A glutamate sits in the short loop between a helix and a strand of our target, a winged helix-turn-helix transcriptional regulator from Actinomycetes. Leucines lie nearby, so the site offers both charge and hydrophobic surface.

The target: MKLLSRSAAEAYASWFRCVADPTRLQVLHALACELRPMRVGEVAEAVGIAQSTASVHLQRLLDDEFVLVDRSGTASWYLVNAACLEQFPQAADQVMGTLVGSIPLPDAEVEAPWHCRAEAMTTPL

The starting binder, a nanobody: QVQLVESGGGLVQAGGSLRLSCAASGFTRGVNIMYWYRQAPGKEREWVAAIFTGSDRTRYADSVKGRFTISRDNAKNTVYLQMNSLKPEDTAVYYCNVFERIRRSEAENYWGQGTQVTVSA

Predicted starting complex, target first:
């Protein structure tokens, strides 16, 4: 049996904790389905929640890099992190053993790319 | 150093076709999604299409669905917009755009200079 590495398990658990909220799932879903930058008001309207509520959930998604933000102009624009669109579904499949034959599990010292995780993503240009 | 260069615009009669190109360079981590936007005179810039460069998943605005096709060439880091069945309403400056992570959860928009598309009746 090739057990999921401890570091992969810690990363995936962090991702699952981030999305363990029904409203935050709906916010993430709206961004992922639209696949374009959205202002907080657009997100709030799509989900049917107050703008202040949408802002809280967007910040939580930003903290774990499920979502990215451009603050350079007069409005903040939010977009799903494209790396998460591909990586996050694979995490669930790996835990359940349905992806093992499709993608090799990492060797003990080689970690999967973690593009949704903030604390490891400060690689310089 | 980051550059987006559009080309392929021009004058075409209604019902005609054009193919736009957007070449991207200067991105150190590659580009995850590329977008096309357009801006008609006196109007706000509007989203047209997007392509996820890793999987070639695509999305289109309702106004162009079925007429426009976005595609990419991995070797050239170039995205194309095939525009068929053009209408006068498609007249606009077309921009390619990259929304890319710069650090942590912060991102930045990169825009090309745009290419003019004019569709005559």
């Amino acid at each position: 049996m090739k057990l999921l590495s401890r570091s992969a398990a810690e990363a995936y658990a962090s991702w699952f904790r981030c999305v363990a909220d029904p409203t935050r799932l709906q916010v993430l879903h709206a961004l992922a389905c639209e696949l374009r930058p959205m202002r907080v008001g657009e997100v709030a309207e799509a989900v049917g929640i107050a703008q202040s509520t949408a802002s809280v959930h967007l910040q939580r998604l930003l903290d774990d890099e499920f979502v990215l933000v451009d603050r350079s102009g007069t409005a903040s624009w939010y977009l799903v992190n494209a790396a998460c669109l591909e990586q996050f579904p694979q995490a669930a499949d790996q835990v359940m053993g349905t992806l093992v034959g499709s993608i090799p599990l990492p060797d003990a010292e080689v970690e999967a790319p973690w593009h949704c995780r903030a604390e490891a993503m400060t690689t310089p240009l | 150093q980051v550059q987006l260069v559009e080309s392929g615009g021009g004058l075409v009669q209604a019902g005609g076709s054009l193919r736009l190109s957007c070449a991207a360079s200067g991105f150190t981590r590659g580009v995850n999604i590329m977008y096309w936007y357009r801006q008609a005179p006196g109007k706000e810039r509007e989203w047209v299409a997007a392509i996820f460069t890793g999987s070639d998943r695509t999305r289109y605005a309702d106004s162009v669905k079925g007429r426009f096709t976005i595609s990419r060439d991995n070797a050239k880091n170039t995205v194309y917009l095939q525009m068929n069945s053009l209408k006068p309403e498609d007249t606009a400056v077309y921009y390619c755009n990259v929304f890319e992570r710069i650090r942590r959860s912060e991102a930045e928009n990169y825009w090309g200079q745009g290419t003019q598309v004019t569709v005559s009746a």

Numbering runs sequentially along each chain, without an antibody scheme. Every structure and outcome here is a model's prediction, plausible but untested by experiment.

## V31I

The binder's V31, in CDR1, has no steady contact with the target. Does the extra carbon of V31I matter? The modelled interface is essentially unchanged. Isoleucine finds no partner either, and the starting design remains the parent sequence.

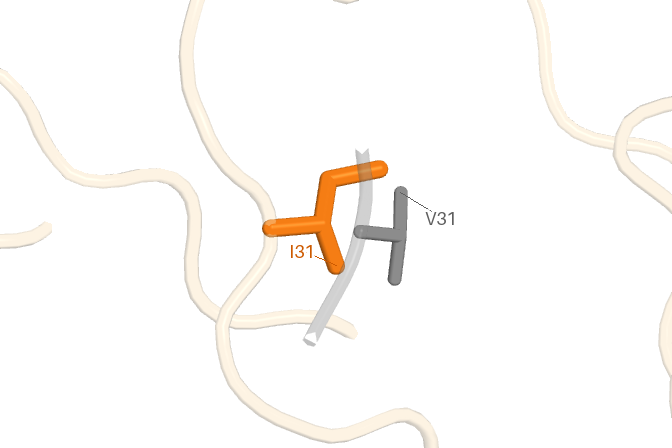
V31I, with no target residue near enough to draw; close-ups show old side chains in gray, new ones in orange and target residues in blue. In every panel, a dashed line is a polar contact in that particular model; only those that persist from model to model count as bonds in the text.

## S105H

In CDR3, S105 rests against the target's L62 and pairs backbone to backbone with V69. What does S105H do? The mutant comes out level in the prediction and is not kept. Histidine reaches the target's D63 and hydrogen-bonds to the L62 backbone, but the pose shifts and the V69 pairing goes, perhaps cancelling the gain.

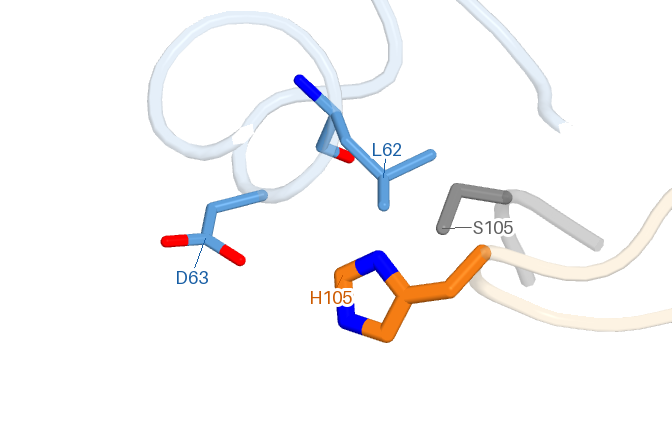
S105H beside target L62 and D63, with the old binder laid onto the new pose.

## R29N/N32I/E108Y

The binder's N32 lies against target A82, while R29 grazes M121 and P124, and E108 grazes D70. How does R29N/N32I/E108Y fare? The modelled interface deteriorates. No reliable pose emerges, so we cannot blame any one substitution.

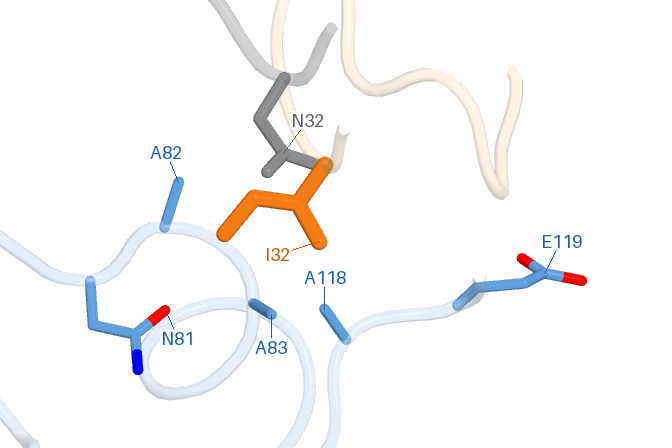
N32I near target N81, A82, A83, A118 and E119.

## R104I/S105N/N109T

Besides S105, CDR3 offers R104, which brushes the target's E65 and L68, and N109, which hydrogen-bonds to D70. What comes of R104I/S105N/N109T? It falls behind in the prediction, without a dependable pose. Shorter threonine might miss D70, but that is conjecture.

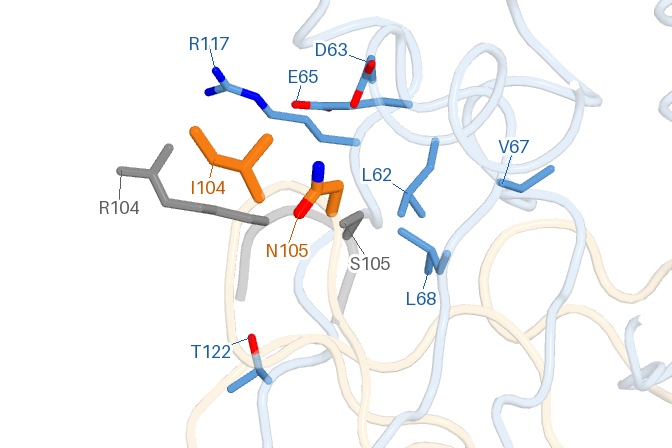
S105N and R104I near target L62, D63, E65 and L68.

## S105G

Return to S105, with its contacts to target L62 and V69. What if S105G removes the side chain altogether? The modelled interface improves, and this mutant becomes the parent sequence. In a shifted pose, glycine keeps the V69 pairing and adds a backbone hydrogen bond to the target's E65. Its small size and flexibility probably let the loop settle closer.

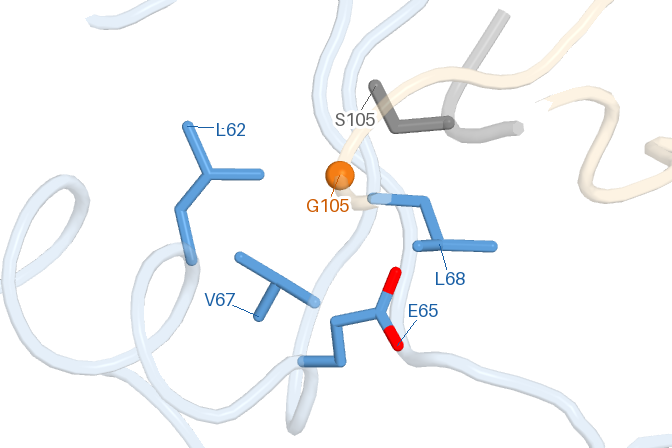
S105G with target L62, E65, V67 and L68.

## R101H

R101, in CDR3, forms a salt bridge with the target's E65 and lies against L68 and C116. Can histidine stand in, as R101H? The mutant comes out far behind in the prediction, and its placement is uncertain. Shorter and mostly uncharged, histidine probably cannot sustain the salt bridge.

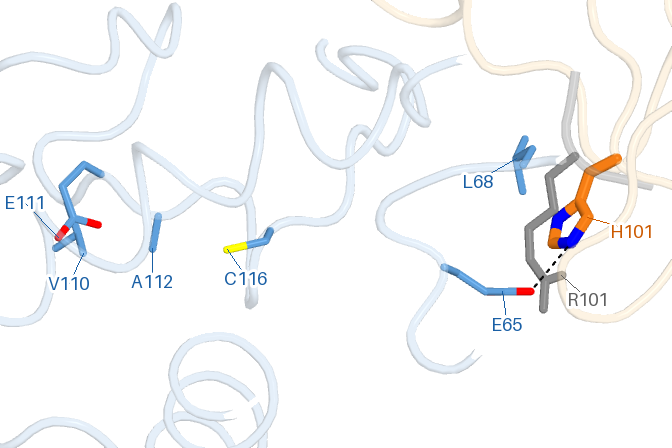
R101H among target E65, L68, V110, A112 and C116.

## R57D/R101S/G105S

The binder's R101 and G105 both engage target E65, while R57 in CDR2 skims L85 and E86. Where does R57D/R101S/G105S take us? The modelled interface deteriorates sharply, leaving no trustworthy pose. Disturbing both partners of E65 is a plausible cause, though aspartate near the target's E86 could contribute.

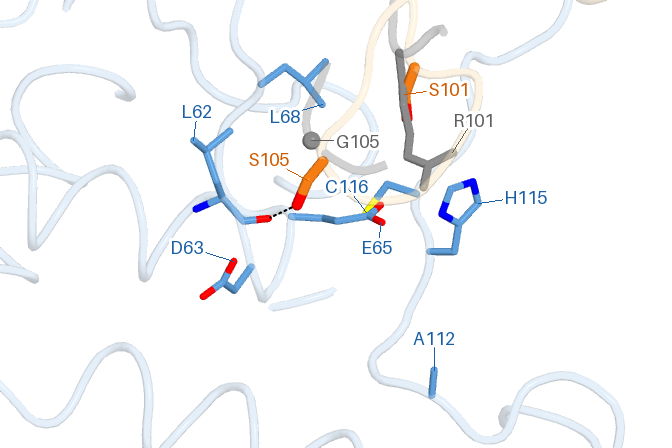
R101S and G105S near target L62, D63, E65 and L68.

## R29Y/F52E/R59L

In CDR2, F52 covers the target's L85 and E86, and R59 leans on L35; R29 in CDR1 just reaches C116 and R117. What about R29Y/F52E/R59L? It comes out behind in the prediction and cannot be placed reliably. A carboxylate seems ill suited to a leucine and another acid, but F52E is not tested alone.

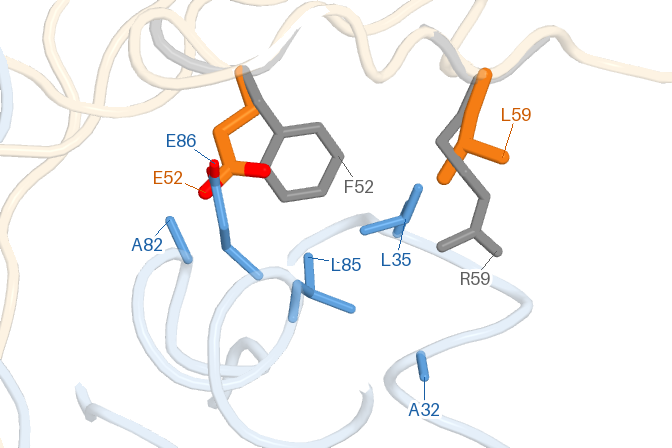
F52E and R59L near target L35, L85 and E86, with the mutant laid onto the earlier pose.

## F99Y

The ring of F99, in CDR3, lies across the target's L68, D70 and L79. What does the hydroxyl of F99Y change? The modelled interface improves, giving us a new parent sequence. As the pose shifts, tyrosine packs against P37, D70 and L79 and hydrogen-bonds to D70. It likely suits this patch by serving both the hydrophobic surface and the acid.

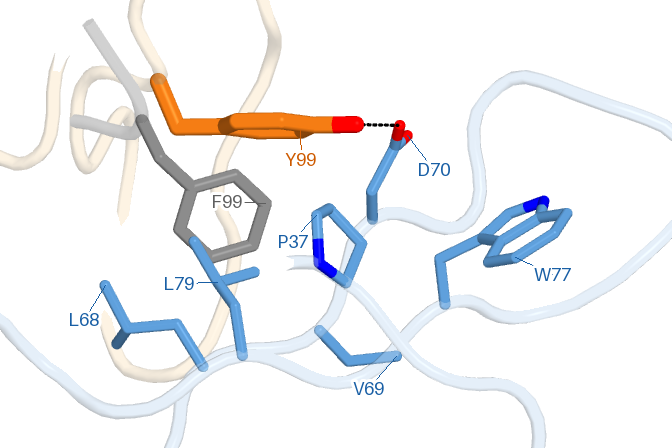
F99Y with target P37, L68, D70 and L79.

## G30S/N32L/M34L

In CDR1, G30 brushes the target's M121 and T123, N32 brushes A82 and L125, and M34 packs against L125. How does G30S/N32L/M34L compare? It comes out ahead in the prediction and is carried forward. The new serine meets target A118, though the leucines contribute little direct contact. The binder's R101 also gains a hydrogen bond to the V110 backbone and packing on A112. The loop may be better arranged, but the credit belongs to the group.

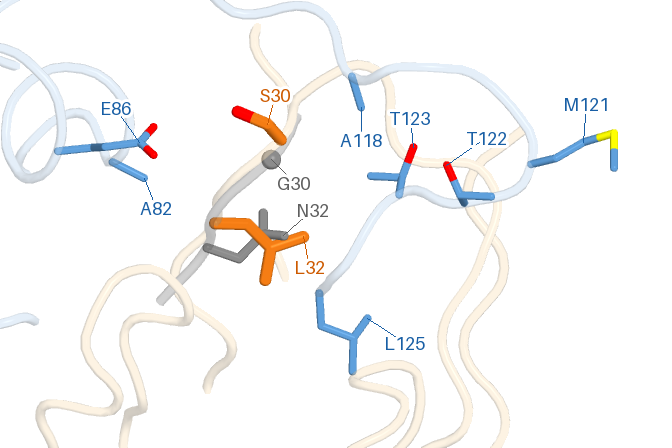
G30S and N32L near target A82, E86, A118, M121 and T123.

## A50W

A50, in CDR2, touches the target's L35. What happens with the indole of A50W? The modelled interface deteriorates greatly. Tryptophan still meets L35, but the pose shifts: the binder's V31 loses target A82 and E86, and I33 loses L85. New salt bridges in CDR3 do not compensate. The ring is probably too bulky here.

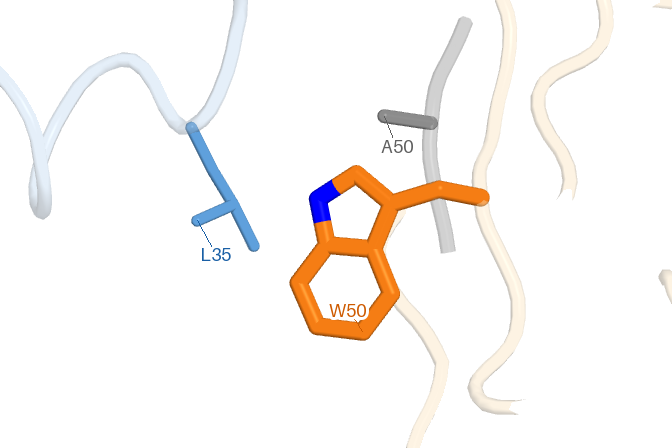
A50W beside target L35.

## R29F/G105S/E106L

G105 bonds to the target's E65 and V69, while the binder's R29 grazes C116 and A118, and E106 grazes L68, V69 and R71. What follows from R29F/G105S/E106L? The mutant finishes behind in the prediction. Phenylalanine finds no steady partner, leucine meets target R71, and serine contacts L62 and L68 but gives up E65. The binder's R101 also loses V110 and A112. These losses may outweigh the added packing.

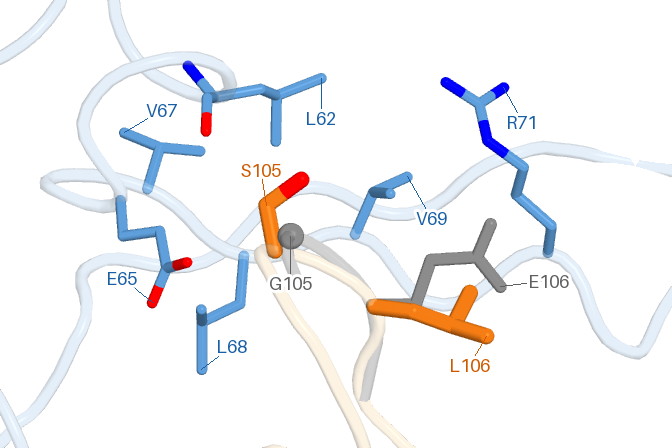
G105S and E106L with target L62, E65, L68, V69 and R71.

## R101Y

R101 now links the target's E65, A112 and V110 backbone. Can the long, polar tyrosine of R101Y do that job? The modelled interface deteriorates. Tyrosine hydrogen-bonds to E65 and packs on L68, but the salt bridge and the V110 and A112 contacts disappear. As with histidine, the missing positive charge is a likely reason.

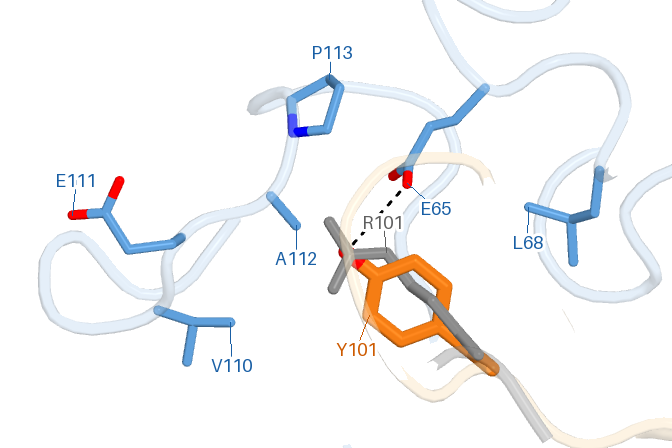
R101Y among target E65, L68, V110 and A112.

## G105S

G105 still holds target E65 and V69 through its backbone. What does G105S do alone in this parent sequence? It comes out behind in the prediction. Serine regains L62 and keeps V69 but loses E65. The pose shifts, breaking the binder's hydrogen bonds from Y99 to D70 and from R101 to V110. Even a small side chain seems to unsettle the loop.

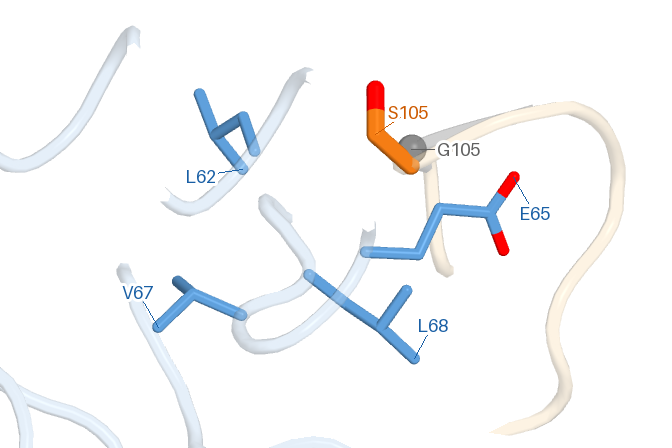
G105S near target L62, E65, V67 and L68, with the old binder laid onto the new pose.

## Y35L/Y99F/G105D

The binder's Y35 rests on target R36 and P37, Y99 bonds to D70, and G105 to E65 and V69. How does Y35L/Y99F/G105D turn out? The modelled interface deteriorates severely, with no credible pose. Removing the hydroxyl that serves D70 and placing an acid near E65 are both suspects, but we cannot separate the three changes.

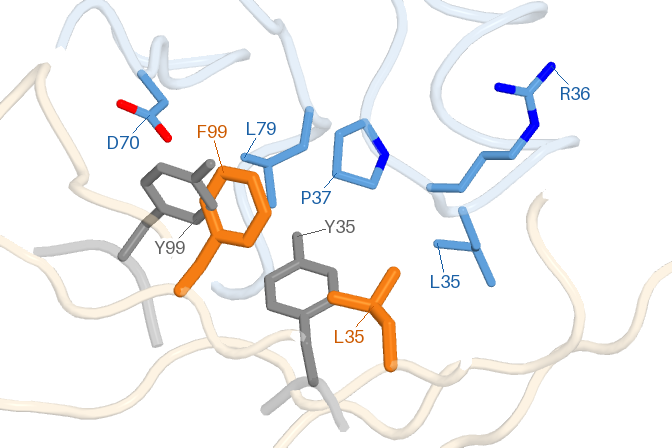
Y99F and Y35L near target L35, R36, P37, D70 and L79.

## I33S

I33, in CDR1, nestles among the target's L35, A82 and L85. What is the effect of I33S? This mutant comes out behind in the prediction. Serine only skims L79, and in the shifted pose the binder's V31 and A50 lose their earlier contacts. A small polar group probably leaves this hydrophobic patch unfilled.

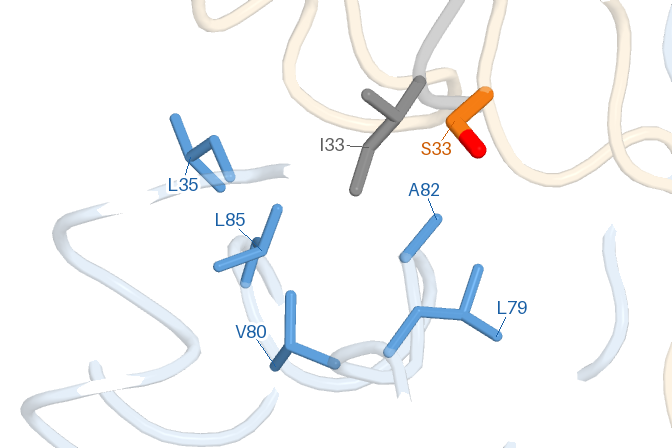
I33S with target L35, L79, V80, A82 and L85.

## What the target asks for

The best design carries G30S/N32L/M34L/F99Y/S105G. It comes out far ahead of the start in the prediction, with a confidently modelled interface.

Its sequence: QVQLVESGGGLVQAGGSLRLSCAASGFTRSVLILYWYRQAPGKEREWVAAIFTGSDRTRYADSVKGRFTISRDNAKNTVYLQMNSLKPEDTAVYYCNVYERIRRGEAENYWGQGTQVTVSA

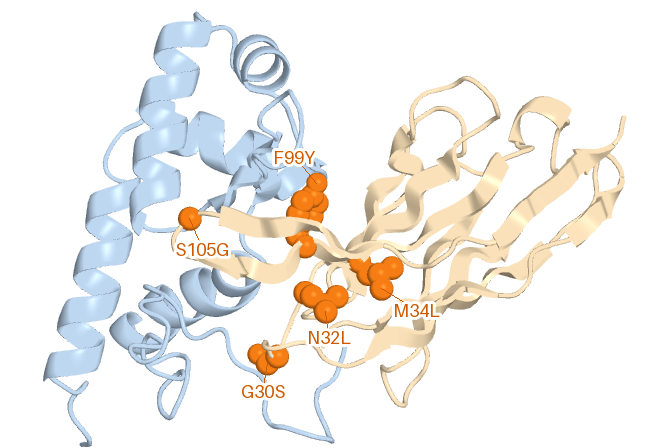
The final complex, with the target pale blue, the binder pale orange and side chains that differ from the start as orange spheres.

Along the target's acidic edge, the predictions favor arginine at binder position 101 to pair with E65, glycine at 105 to bring the backbone against E65 and V69, and tyrosine at 99 to cover L79 while bonding to D70. The binder's A107 and N109 extend that seam, though neither is tested alone.

Over the target's L35, A82 and L85, they favor hydrophobic packing from binder I33 and F52, with a small residue at 50. In CDR1, S30, L32 and L34 are supported only as a set. The changes to avoid, on these predictions, are bulk at 50, a small polar residue at 33, a side chain at 105 and loss of the positive charge at 101.